The target was the DUF5960 family protein from Jeotgalibaca porci.

Target sequence: MQINHYSADYKRFEQDFTSVYAGIEPLFSIADDLERAMTKDKPYFILPAQQAVDGERRVFYFDVAGDEYIYSHYERV

Starting antibody Fv, numbered sequentially along each chain: VH: EVQLVESGGGLVQPGGSLRLSCAASGFTFRKYLDHWVRQAPGKGLEWVASIFTFLGFIYYADSVKGRFTISADTSKNTAYLQMNSLRAEDTAVYYCARTIYYDGELTTYWGQGTLVTVSS VL: DIQMTQSPSSLSASVGDRVTITCRASQSIYNYLAWYQQKPGKAPKLLIYSASKLQSGVPSRFSGSRSGTDFTLTISSLQPEDFATYYCQQNWSSSLTFGQGTKVEIK

In silico complex, binder last:
């Protein structure tokens, strides 16, 4: 499963994620999640509250299109 | 043994361009954050730009946005800083640095720096 | 950008002294602050990350603490090799701002 880093949707993901994360650790956590944990049945990852700028959890959702994950949006949960 | 080596510094006229390189060796991590940090003579440290190559995330200081471009070539384990529209205030030693995260610990390694002088 | 204000700009101390350096953030950055040491002609060296976590290989005489937006680096008993310039850096936001530095000089 692949993600197109040059797409407009991925650029929007970068902007959304950067606006809500705190510290360097979330970059490494998201990289691990994109590599290992996200699947076609669970095309999302969670930014835990302690890594968010406002202390509130976020879930970042992706759509599955063929072999690609395409960023959709995030939600506070 | 890990090492970062900057190159490409030199003397350039205002409005000119220069490209810095940061060659990394001895690193086995695929997930890392590369930084450029500069220090004007007799002054403090100033962060310039960062790239998290695995994700393709890029960040710039306001003072260099639109003029500088950070990039990386993972096949050469090398990061770059393309500097355009150079100004006298860009004169500094430019350091590259690499941050890794392992076993709950952040570690940042630094190169030796390369001098950029922007002068008429 | 988040501004980091260090104090003092410089200080003079003797070997064996307790040295305290402060850094104030212009907004809440929680514990996302690092301390660096730099000697003349050398690259910076990371001492403390996450406000209070000691980097591996750094002597235990170095410690960091946080109270709100105020951060403190303490050297419990100054050694000859500790005469250097110290910088704080926030890594709360993607713009990784440094403080202006504190020069620790021999008295």
């Amino acid at each position: 499963m692949q993600i197109n880093h040059y797409s407009a949707d991925y650029k929007r993901f970068e902007q959304d994620f950067t606006s809500v994360y705190a510290g360097i650790e979330p970059l490494f956590s998201i990289a691990d999640d994109l590599e290992r944990a996200m699947t076609k049945d669970k095309p999302y990852f969670i930014l835990p509250a302690q890594q968010a700028v406002d202390g509130e959890r976020r879930v970042f959702y992706f759509d599955v299109a063929g072999d690609e994950y395409i960023y959709s949006h995030y939600e506070r949960v | 043994e890990v090492q970062l080596v900057e190159s490409g510094g030199g003397l350039v006229q205002p409005g000119g361009s220069l490209r810095l390189s940061c060659a990394a060796s001895g690193f086995t991590f695929r997930k890392y954050l590369d930084h450029w940090v500069r220090q004007a003579p007799g002054k403090g440290l100033e962060w310039v730009a960062s790239i998290f190559t695995f994700l393709g995330f890029i960040y710039y200081a306001d003072s260099v946005k639109g003029r500088f471009t950070i990039s990386a070539d993972t096949s050469k384990n090398t990061a770059y800083l393309q500097m355009n529209s150079l100004r006298a205030e860009d004169t500094a030693v430019y350091y590259c640095a690499r941050t890794i995260y392992y076993d709950g610990e952040l570690t940042t390694y630094w190169g030796q720096g390369t001098l950029v002088t922007v002068s008429s | 950008d988040i501004q980091m204000t260090q104090s003092p700009s410089s200080l003079s101390a003797s070997v064996g002294d307790r040295v305290t350096i402060t850094c104030r953030a212009s907004q809440s950055i929680y514990n996302y602050l690092a301390w660096y040491q730099q000697k003349p002609g050398k690259a910076p060296k990371l001492l403390i990350y996450s406000a209070s976590k000691l980097q591996s290989g750094v002597p235990s005489r170095f410690s960091g603490s946080r109270s709100g937006t105020d951060f403190t680096l303490t050297i419990s008993s100054l050694q000859p090799e500790d005469f250097a310039t110290y910088y704080c850096q926030q890594n709360w936001s993607s713009s990784l701002t440094f403080g202006q530095g504190t020069k620790v000089e021999i008295k």

All structures and outcomes were computational predictions, and none was measured by experiment.

## Trial 1: light 93

Light Ser93→Ile replaced a CDR-L3 residue that had no steady target contact. The variant was predicted to outperform the starting design and was carried forward. Ile93 packed against target Thr18, Ala22 and Leu27 and formed a backbone hydrogen bond with Ala22. Its branched, nonpolar side chain probably covered surface that serine could not reach.

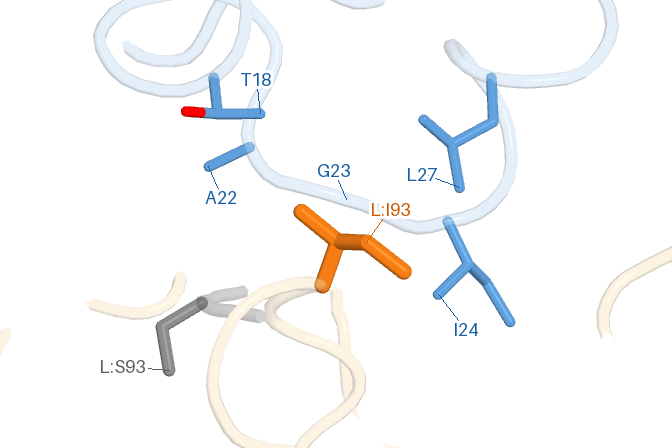
Light Ser93→Ile near target Thr18, Ala22 and Leu27, with the old side chain gray, the new one orange and target residues blue. Throughout, dashed lines are the polar contacts of just the one model drawn; some don't hold up in repeat predictions, and the text doesn't count them.

## Trial 2: heavy 106

Heavy Leu106→Gln altered a CDR-H3 residue that packed against target Ile24, Glu25 and Phe28. Predicted binding worsened sharply relative to the best design so far, and the edit was dropped. The complex could not be modelled reliably. A polar amide probably made a poor partner for the hydrophobic Ile24 and Phe28.

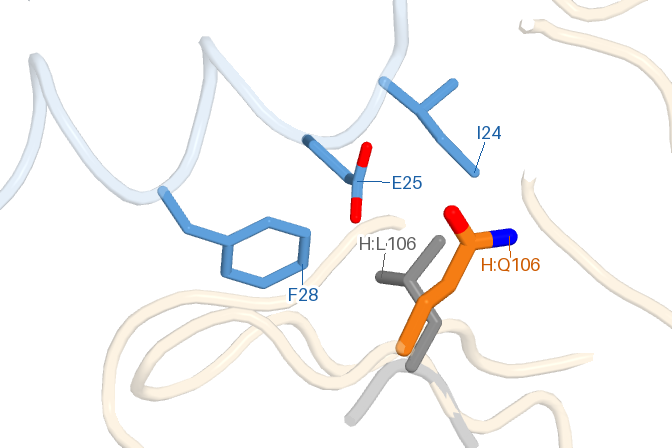
Heavy Leu106→Gln near target Ile24, Glu25 and Phe28.

## Trial 3: heavy 33, 52, 56 and 106

The edits were heavy Leu33→Phe, Phe52→Leu, Gly56→Asp and Leu106→His. On the target, Leu33 had contacted Ile24, Phe52 had covered Leu27, Phe28 and Ala31, Gly56 had grazed His5, and Leu106 had met Ile24, Glu25 and Phe28.

This binder was expected to bind far less avidly than the best design so far. No dependable binding arrangement emerged. Three edits reshaped the packing on one hydrophobic patch, which may have spoiled the fit, but their effects could not be separated.

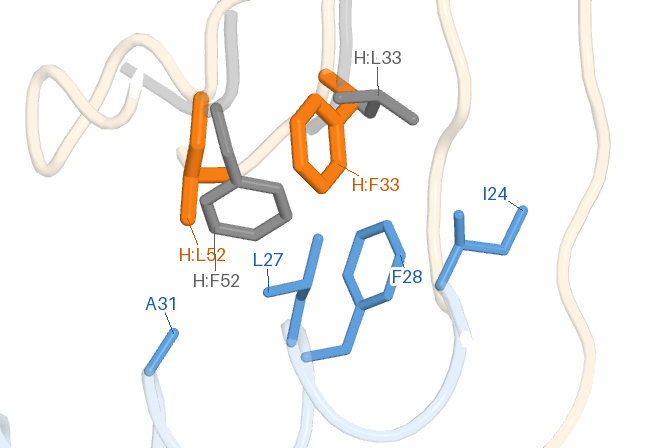
Heavy Phe52→Leu and Leu33→Phe near target Ile24, Leu27, Phe28 and Ala31.

## Trial 4: heavy 52 and 58, light 32 and 50

Heavy Phe52→Asn and Ile58→Met were combined with light Tyr32→Asn and Ser50→His. Phe52 had covered target Leu27, Phe28 and Ala31, while Tyr32 had packed on target Ala22 and Gly23 and hydrogen-bonded to the Gln51 backbone. Ile58 and Ser50 had only brushed target Glu14 and Glu25, respectively.

Predicted binding was severely impaired. The binder shifted on the target, and all four new residues made only marginal contact. Exchanging two aromatic rings for short polar side chains plausibly removed too much packing surface.

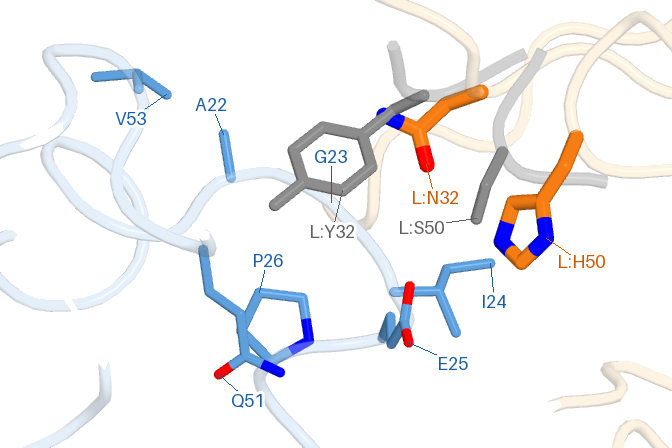
Light Tyr32→Asn and Ser50→His near target Ala22, Gly23, Glu25 and Gln51.

## Trial 5: heavy 32, 54, 55 and 57

The edits were heavy Tyr32→Leu, Phe54→Tyr, Leu55→Asn and Phe57→Val. Tyr32 had skimmed target Phe28, and Phe54 had rested on target Ala31 and Glu35. Leu55 had packed against target Leu27, Ile30 and Ala31, with backbone hydrogen bonds to His5 and Tyr10. Phe57 had spanned target Tyr10, Phe13, Glu14, Leu27 and Ile30.

The set was predicted to underperform the best design so far by a wide margin. Its placement on the target was uncertain. A polar residue at 55 and a smaller one at 57 may have weakened the CDR-H2 hydrophobic cluster, although neither was tested alone.

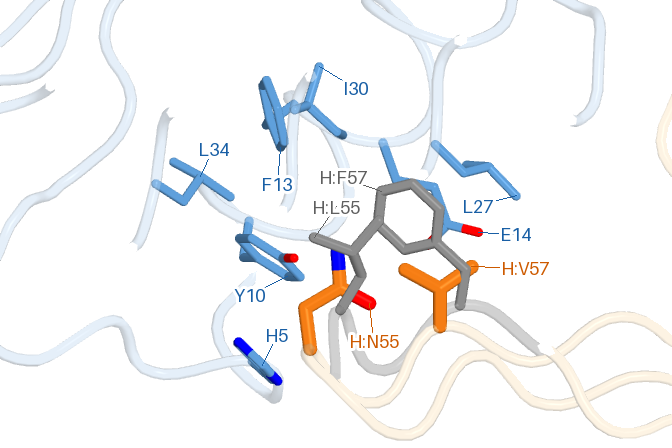
Heavy Leu55→Asn and Phe57→Val near target Tyr10, Phe13, Leu27 and Ile30.

## Trial 6: heavy 58 and 99, light 92 and 96

Heavy Ile58→Thr and Thr99→Ile accompanied light Trp92→Phe and Leu96→Arg. Ile58 had lightly touched target Glu14, as Thr99 had target Ile24 and Phe28. Trp92 had packed on target Ala22 and Val53, and Leu96 on target Ile24.

Predicted binding improved, and all four edits were carried forward. Thr58 formed a backbone hydrogen bond to target Glu14. Phe92 preserved the tryptophan's packing and added a backbone hydrogen bond with target Gly23, while Ile99 and Arg96 made only faint contacts. Heavy Tyr59 also gained packing and a hydrogen bond at target Thr18, losing one to Glu14. The new bonds may have helped, but no single edit could be credited.

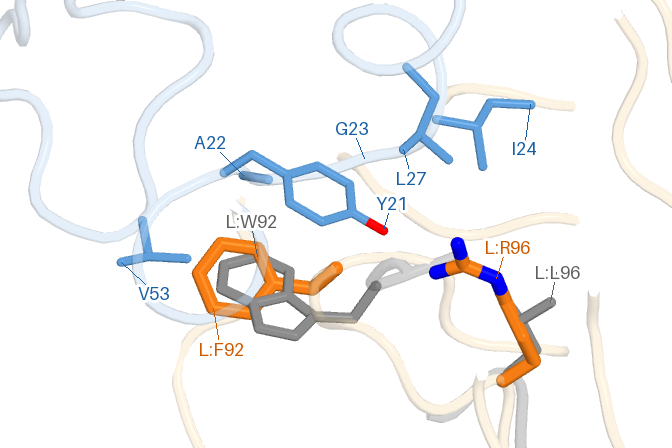
Light Trp92→Phe and Leu96→Arg near target Ala22, Gly23, Ile24 and Val53.

## Trial 7: heavy 29, light 30

Heavy Phe29→Ser replaced a residue without steady target contact, and light Tyr30→Ser one that only grazed target Val53. The binder was expected to bind more avidly than the best design so far, and both edits were retained. Neither serine engaged the target steadily, so the contacts did not explain the gain.

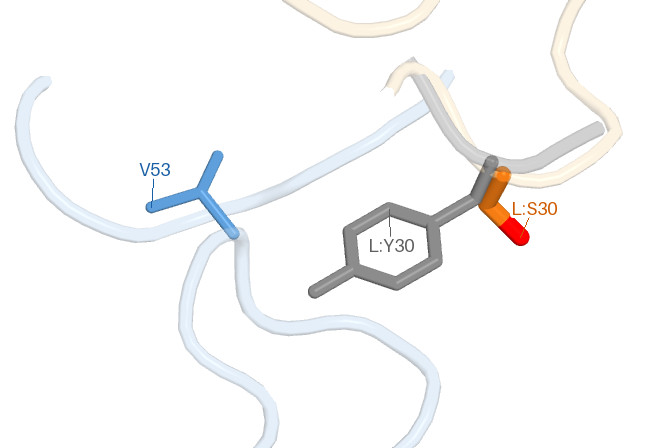
Light Tyr30→Ser with target Val53.

## Trial 8: heavy 52, 100 and 101, light 92

Heavy Phe52→Ala, Ile100→Val and Tyr101→Phe were combined with light Phe92→Met. Phe52 had covered target Leu27, Phe28 and Ala31, and Ile100 had brushed Phe28. Tyr101 had packed on target Glu25 and Phe28 and hydrogen-bonded to Glu25. Phe92 had engaged target Ala22, Gly23 and Val53.

Modelled binding was greatly impaired. Ala52 lost steady contact, and Val100 remained peripheral. Phe101, lacking the hydroxyl, kept only target Phe28, and Met92 kept only target Ala22. These losses probably acted together.

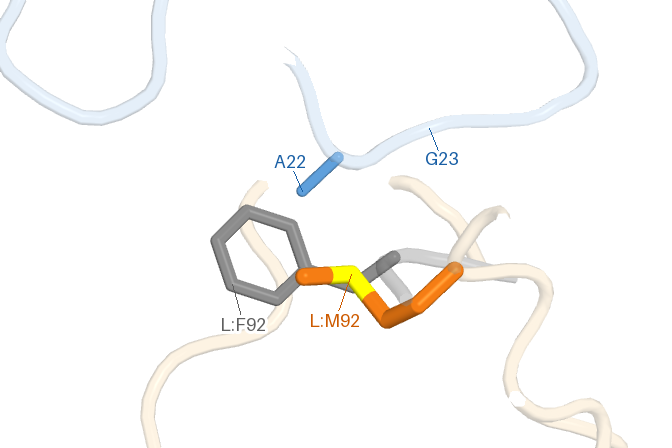
Light Phe92→Met near target Ala22 and Gly23.

## Trial 9: light 92 and 96

The edits were light Phe92→Arg and Arg96→Thr. Phe92 had packed on target Ala22 and Val53 and made a backbone hydrogen bond with Gly23. Arg96 had skimmed target Tyr21, Gly23, Ile24 and Leu27.

The pair was predicted to underperform the best design so far. Arg92 retained only target Ala22, Thr96 had no steady contact, and light Asn91 lost its own backbone bond to target Gly23. CDR-L3 appeared to hold this target loop less well, through either edit or both.

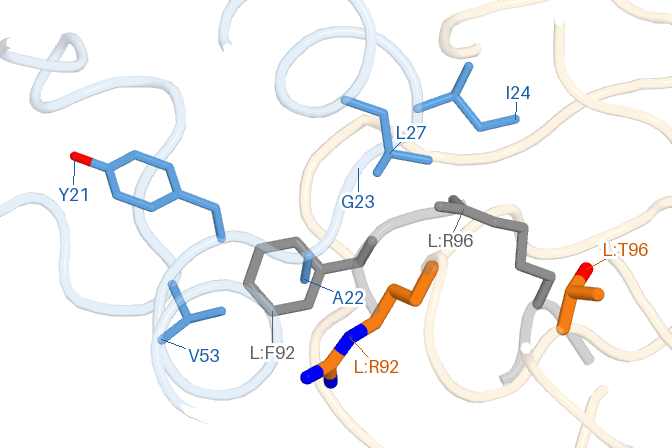
Light Phe92→Arg and Arg96→Thr near target Ala22, Gly23, Ile24 and Val53.

## Trial 10: heavy 59 and 99

Heavy Tyr59→Leu was paired with Ile99→Gly. Tyr59 had both packed against and hydrogen-bonded to target Thr18 and Tyr21, and Ile99 had by now settled against target Ile24.

Predicted binding worsened markedly, and the complex had no reliable model. Leucine lacks tyrosine's hydrogen-bonding hydroxyl, while glycine removes side-chain packing and can loosen a loop. Either change could have been responsible.

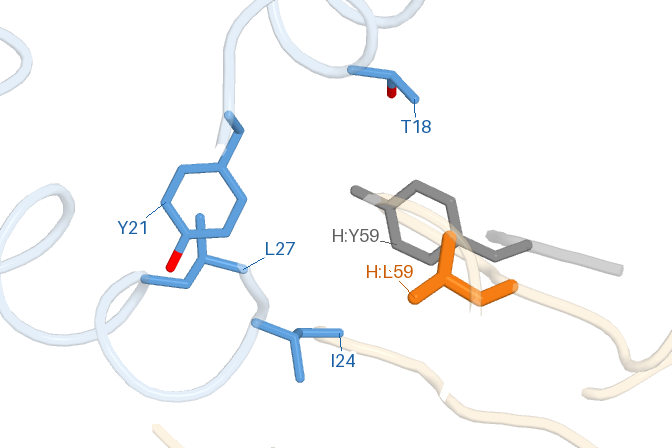
Heavy Tyr59→Leu near target Thr18 and Tyr21.

## Trial 11: heavy 55, light 91, 92 and 96

Heavy Leu55→Phe accompanied light Asn91→Gln, Phe92→Tyr and Arg96→Gln. Leu55 had packed on target Leu27, Ile30 and Ala31, with a backbone hydrogen bond to Tyr10. Asn91 had packed on target Ile24, Phe92 on Ala22 and Val53, and both had bonded to the Gly23 backbone. Arg96 had made only glancing contacts.

This binder was expected to bind much less avidly than the best design so far. Phe55 reached target Phe13 and Leu34 but left Leu27, and heavy Phe57 lost target Ile30. Gln91 moved its backbone bond to target Ile24, Tyr92 preserved the earlier contacts, and Gln96 stayed marginal. Rearranged packing around either loop may have caused the decline.

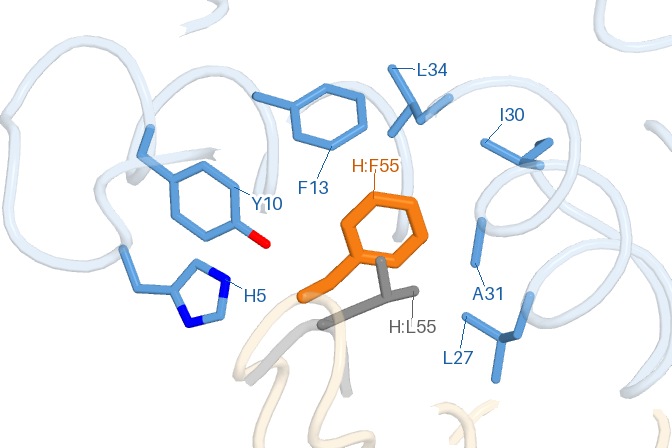
Heavy Leu55→Phe near target Phe13, Leu27, Ile30 and Leu34.

## Trial 12: heavy 30, light 96

Heavy Arg30→Asn replaced a residue salt-bridged to target Glu35, and light Arg96→Tyr one that skimmed target Tyr21, Gly23, Ile24 and Leu27. Predicted binding was impaired.

Asn30 kept a hydrogen bond to target Glu35, and Tyr96 packed on target Ile24. Hydrogen bonds from heavy Tyr59 to target Thr18 and from light Asn91 to target Gly23 disappeared. Losing these and the charge pair may have outweighed the added packing.

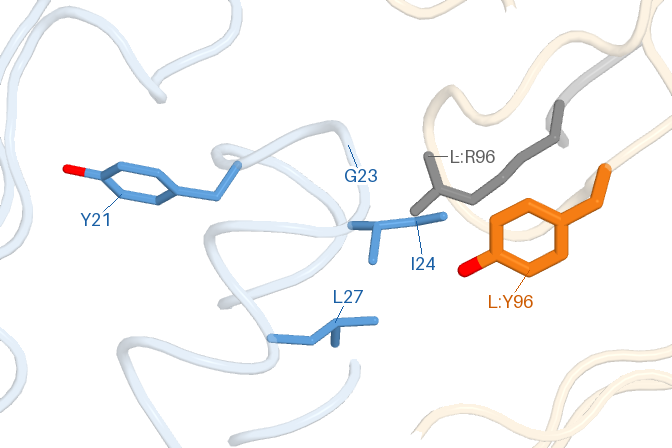
Light Arg96→Tyr near target Tyr21, Gly23, Ile24 and Leu27.

## Trial 13: light 92

Light Phe92→Ser changed the residue that packed on target Ala22 and Val53 and bonded to the Gly23 backbone. The variant was predicted to fall far short of the best design so far.

Ser92 only brushed target Ala22 and Gly23, and heavy Leu55 and Phe57 both lost target Ile30. An aromatic ring probably anchored this side of the interface, since methionine and arginine had also failed to retain the Val53 contact.

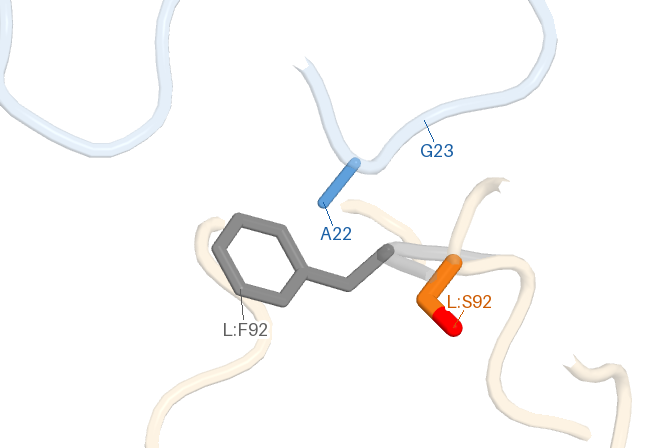
Light Phe92→Ser near target Ala22 and Gly23.

## Trial 14: heavy 52

Heavy Phe52→Arg replaced the ring covering target Leu27, Phe28 and Ala31. Predicted binding worsened drastically, and the binder could not be placed with confidence. Burying a charge against this nonpolar helix face was probably costly. Sets containing leucine, asparagine or alanine here had also fared badly, consistent with a need for the ring's broad surface.

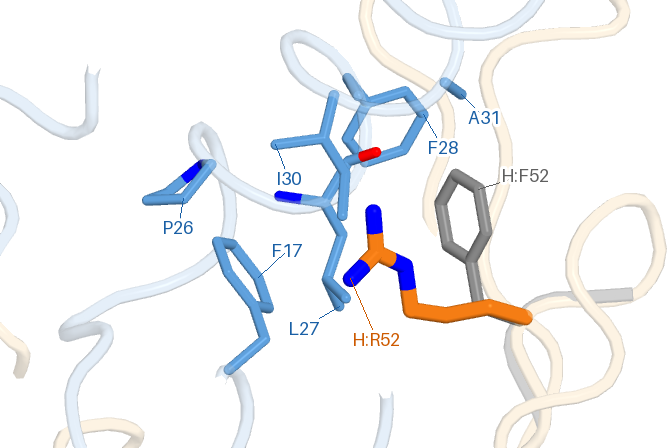
Heavy Phe52→Arg near target Leu27, Phe28 and Ala31.

## Trial 15: heavy 55

Heavy Leu55→Phe, now alone, altered the residue packed against target Leu27, Ile30 and Ala31. The binder was expected to bind far less avidly than the best design so far.

Phe55 kept the backbone hydrogen bond to target Tyr10 and added packing on Tyr10 and Leu34. As in trial 11, however, it lost target Leu27, and heavy Phe57 lost target Ile30. The larger ring probably disturbed a close fit that leucine allowed.

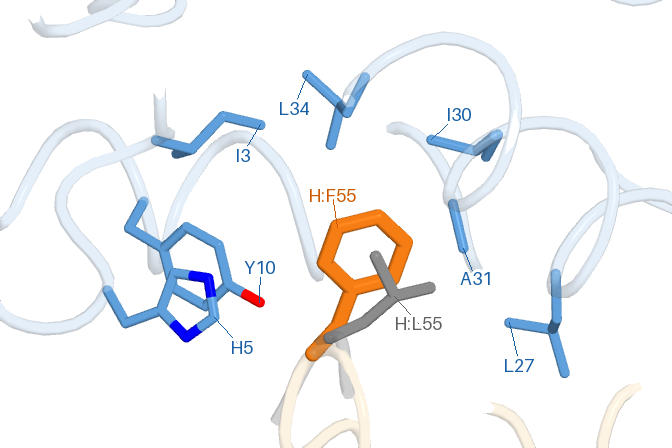
Heavy Leu55→Phe near target Tyr10, Leu27, Ile30 and Leu34.

## Final design and target preferences

The best design overall came from trial 7 and was predicted to bind far better than the start, with a confidently modelled interface. It carried heavy Phe29→Ser, Ile58→Thr and Thr99→Ile, and light Tyr30→Ser, Trp92→Phe, Ser93→Ile and Leu96→Arg. Light Ile93 helped when introduced, although its initial contacts did not persist in the final model.

Final sequence: VH: EVQLVESGGGLVQPGGSLRLSCAASGFTSRKYLDHWVRQAPGKGLEWVASIFTFLGFTYYADSVKGRFTISADTSKNTAYLQMNSLRAEDTAVYYCARIIYYDGELTTYWGQGTLVTVSS VL: DIQMTQSPSSLSASVGDRVTITCRASQSISNYLAWYQQKPGKAPKLLIYSASKLQSGVPSRFSGSRSGTDFTLTISSLQPEDFATYYCQQNFISSRTFGQGTKVEIK

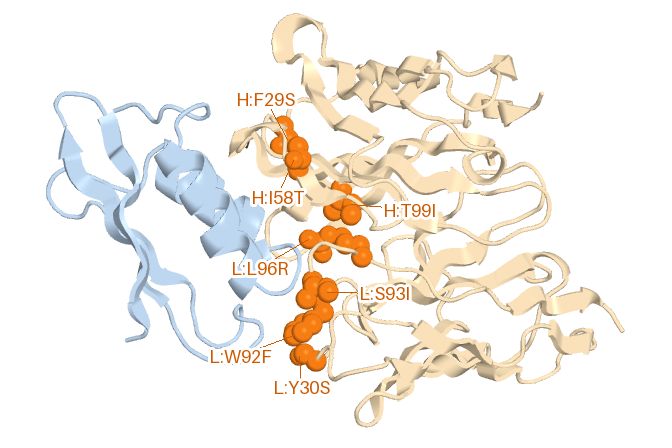
The final complex, with the target pale blue, the binder pale orange and side chains that differ from the start as orange spheres.

The predictions favored closely fitted hydrophobic side chains over target Ile24, Leu27, Phe28, Ile30 and Ala31, notably phenylalanine at heavy 52 and leucine at heavy 55 and 106. They also favored an aromatic ring at light 92, against target Ala22 and Val53, with light 91 and 92 bonding to the Gly23 backbone.

Support for other positions came only from contacts and combined edits. It pointed to phenylalanine at heavy 57 beside target Tyr10 and Phe13, and to hydrogen-bonding tyrosines at heavy 59, heavy 101 and light 32. Positive charges at heavy 30 and 31 complemented target Glu35 and Asp32.

The changes to avoid, according to the predictions, were polar or charged side chains on the hydrophobic patch, loss of the ring at heavy 52 or light 92, and added bulk at heavy 55.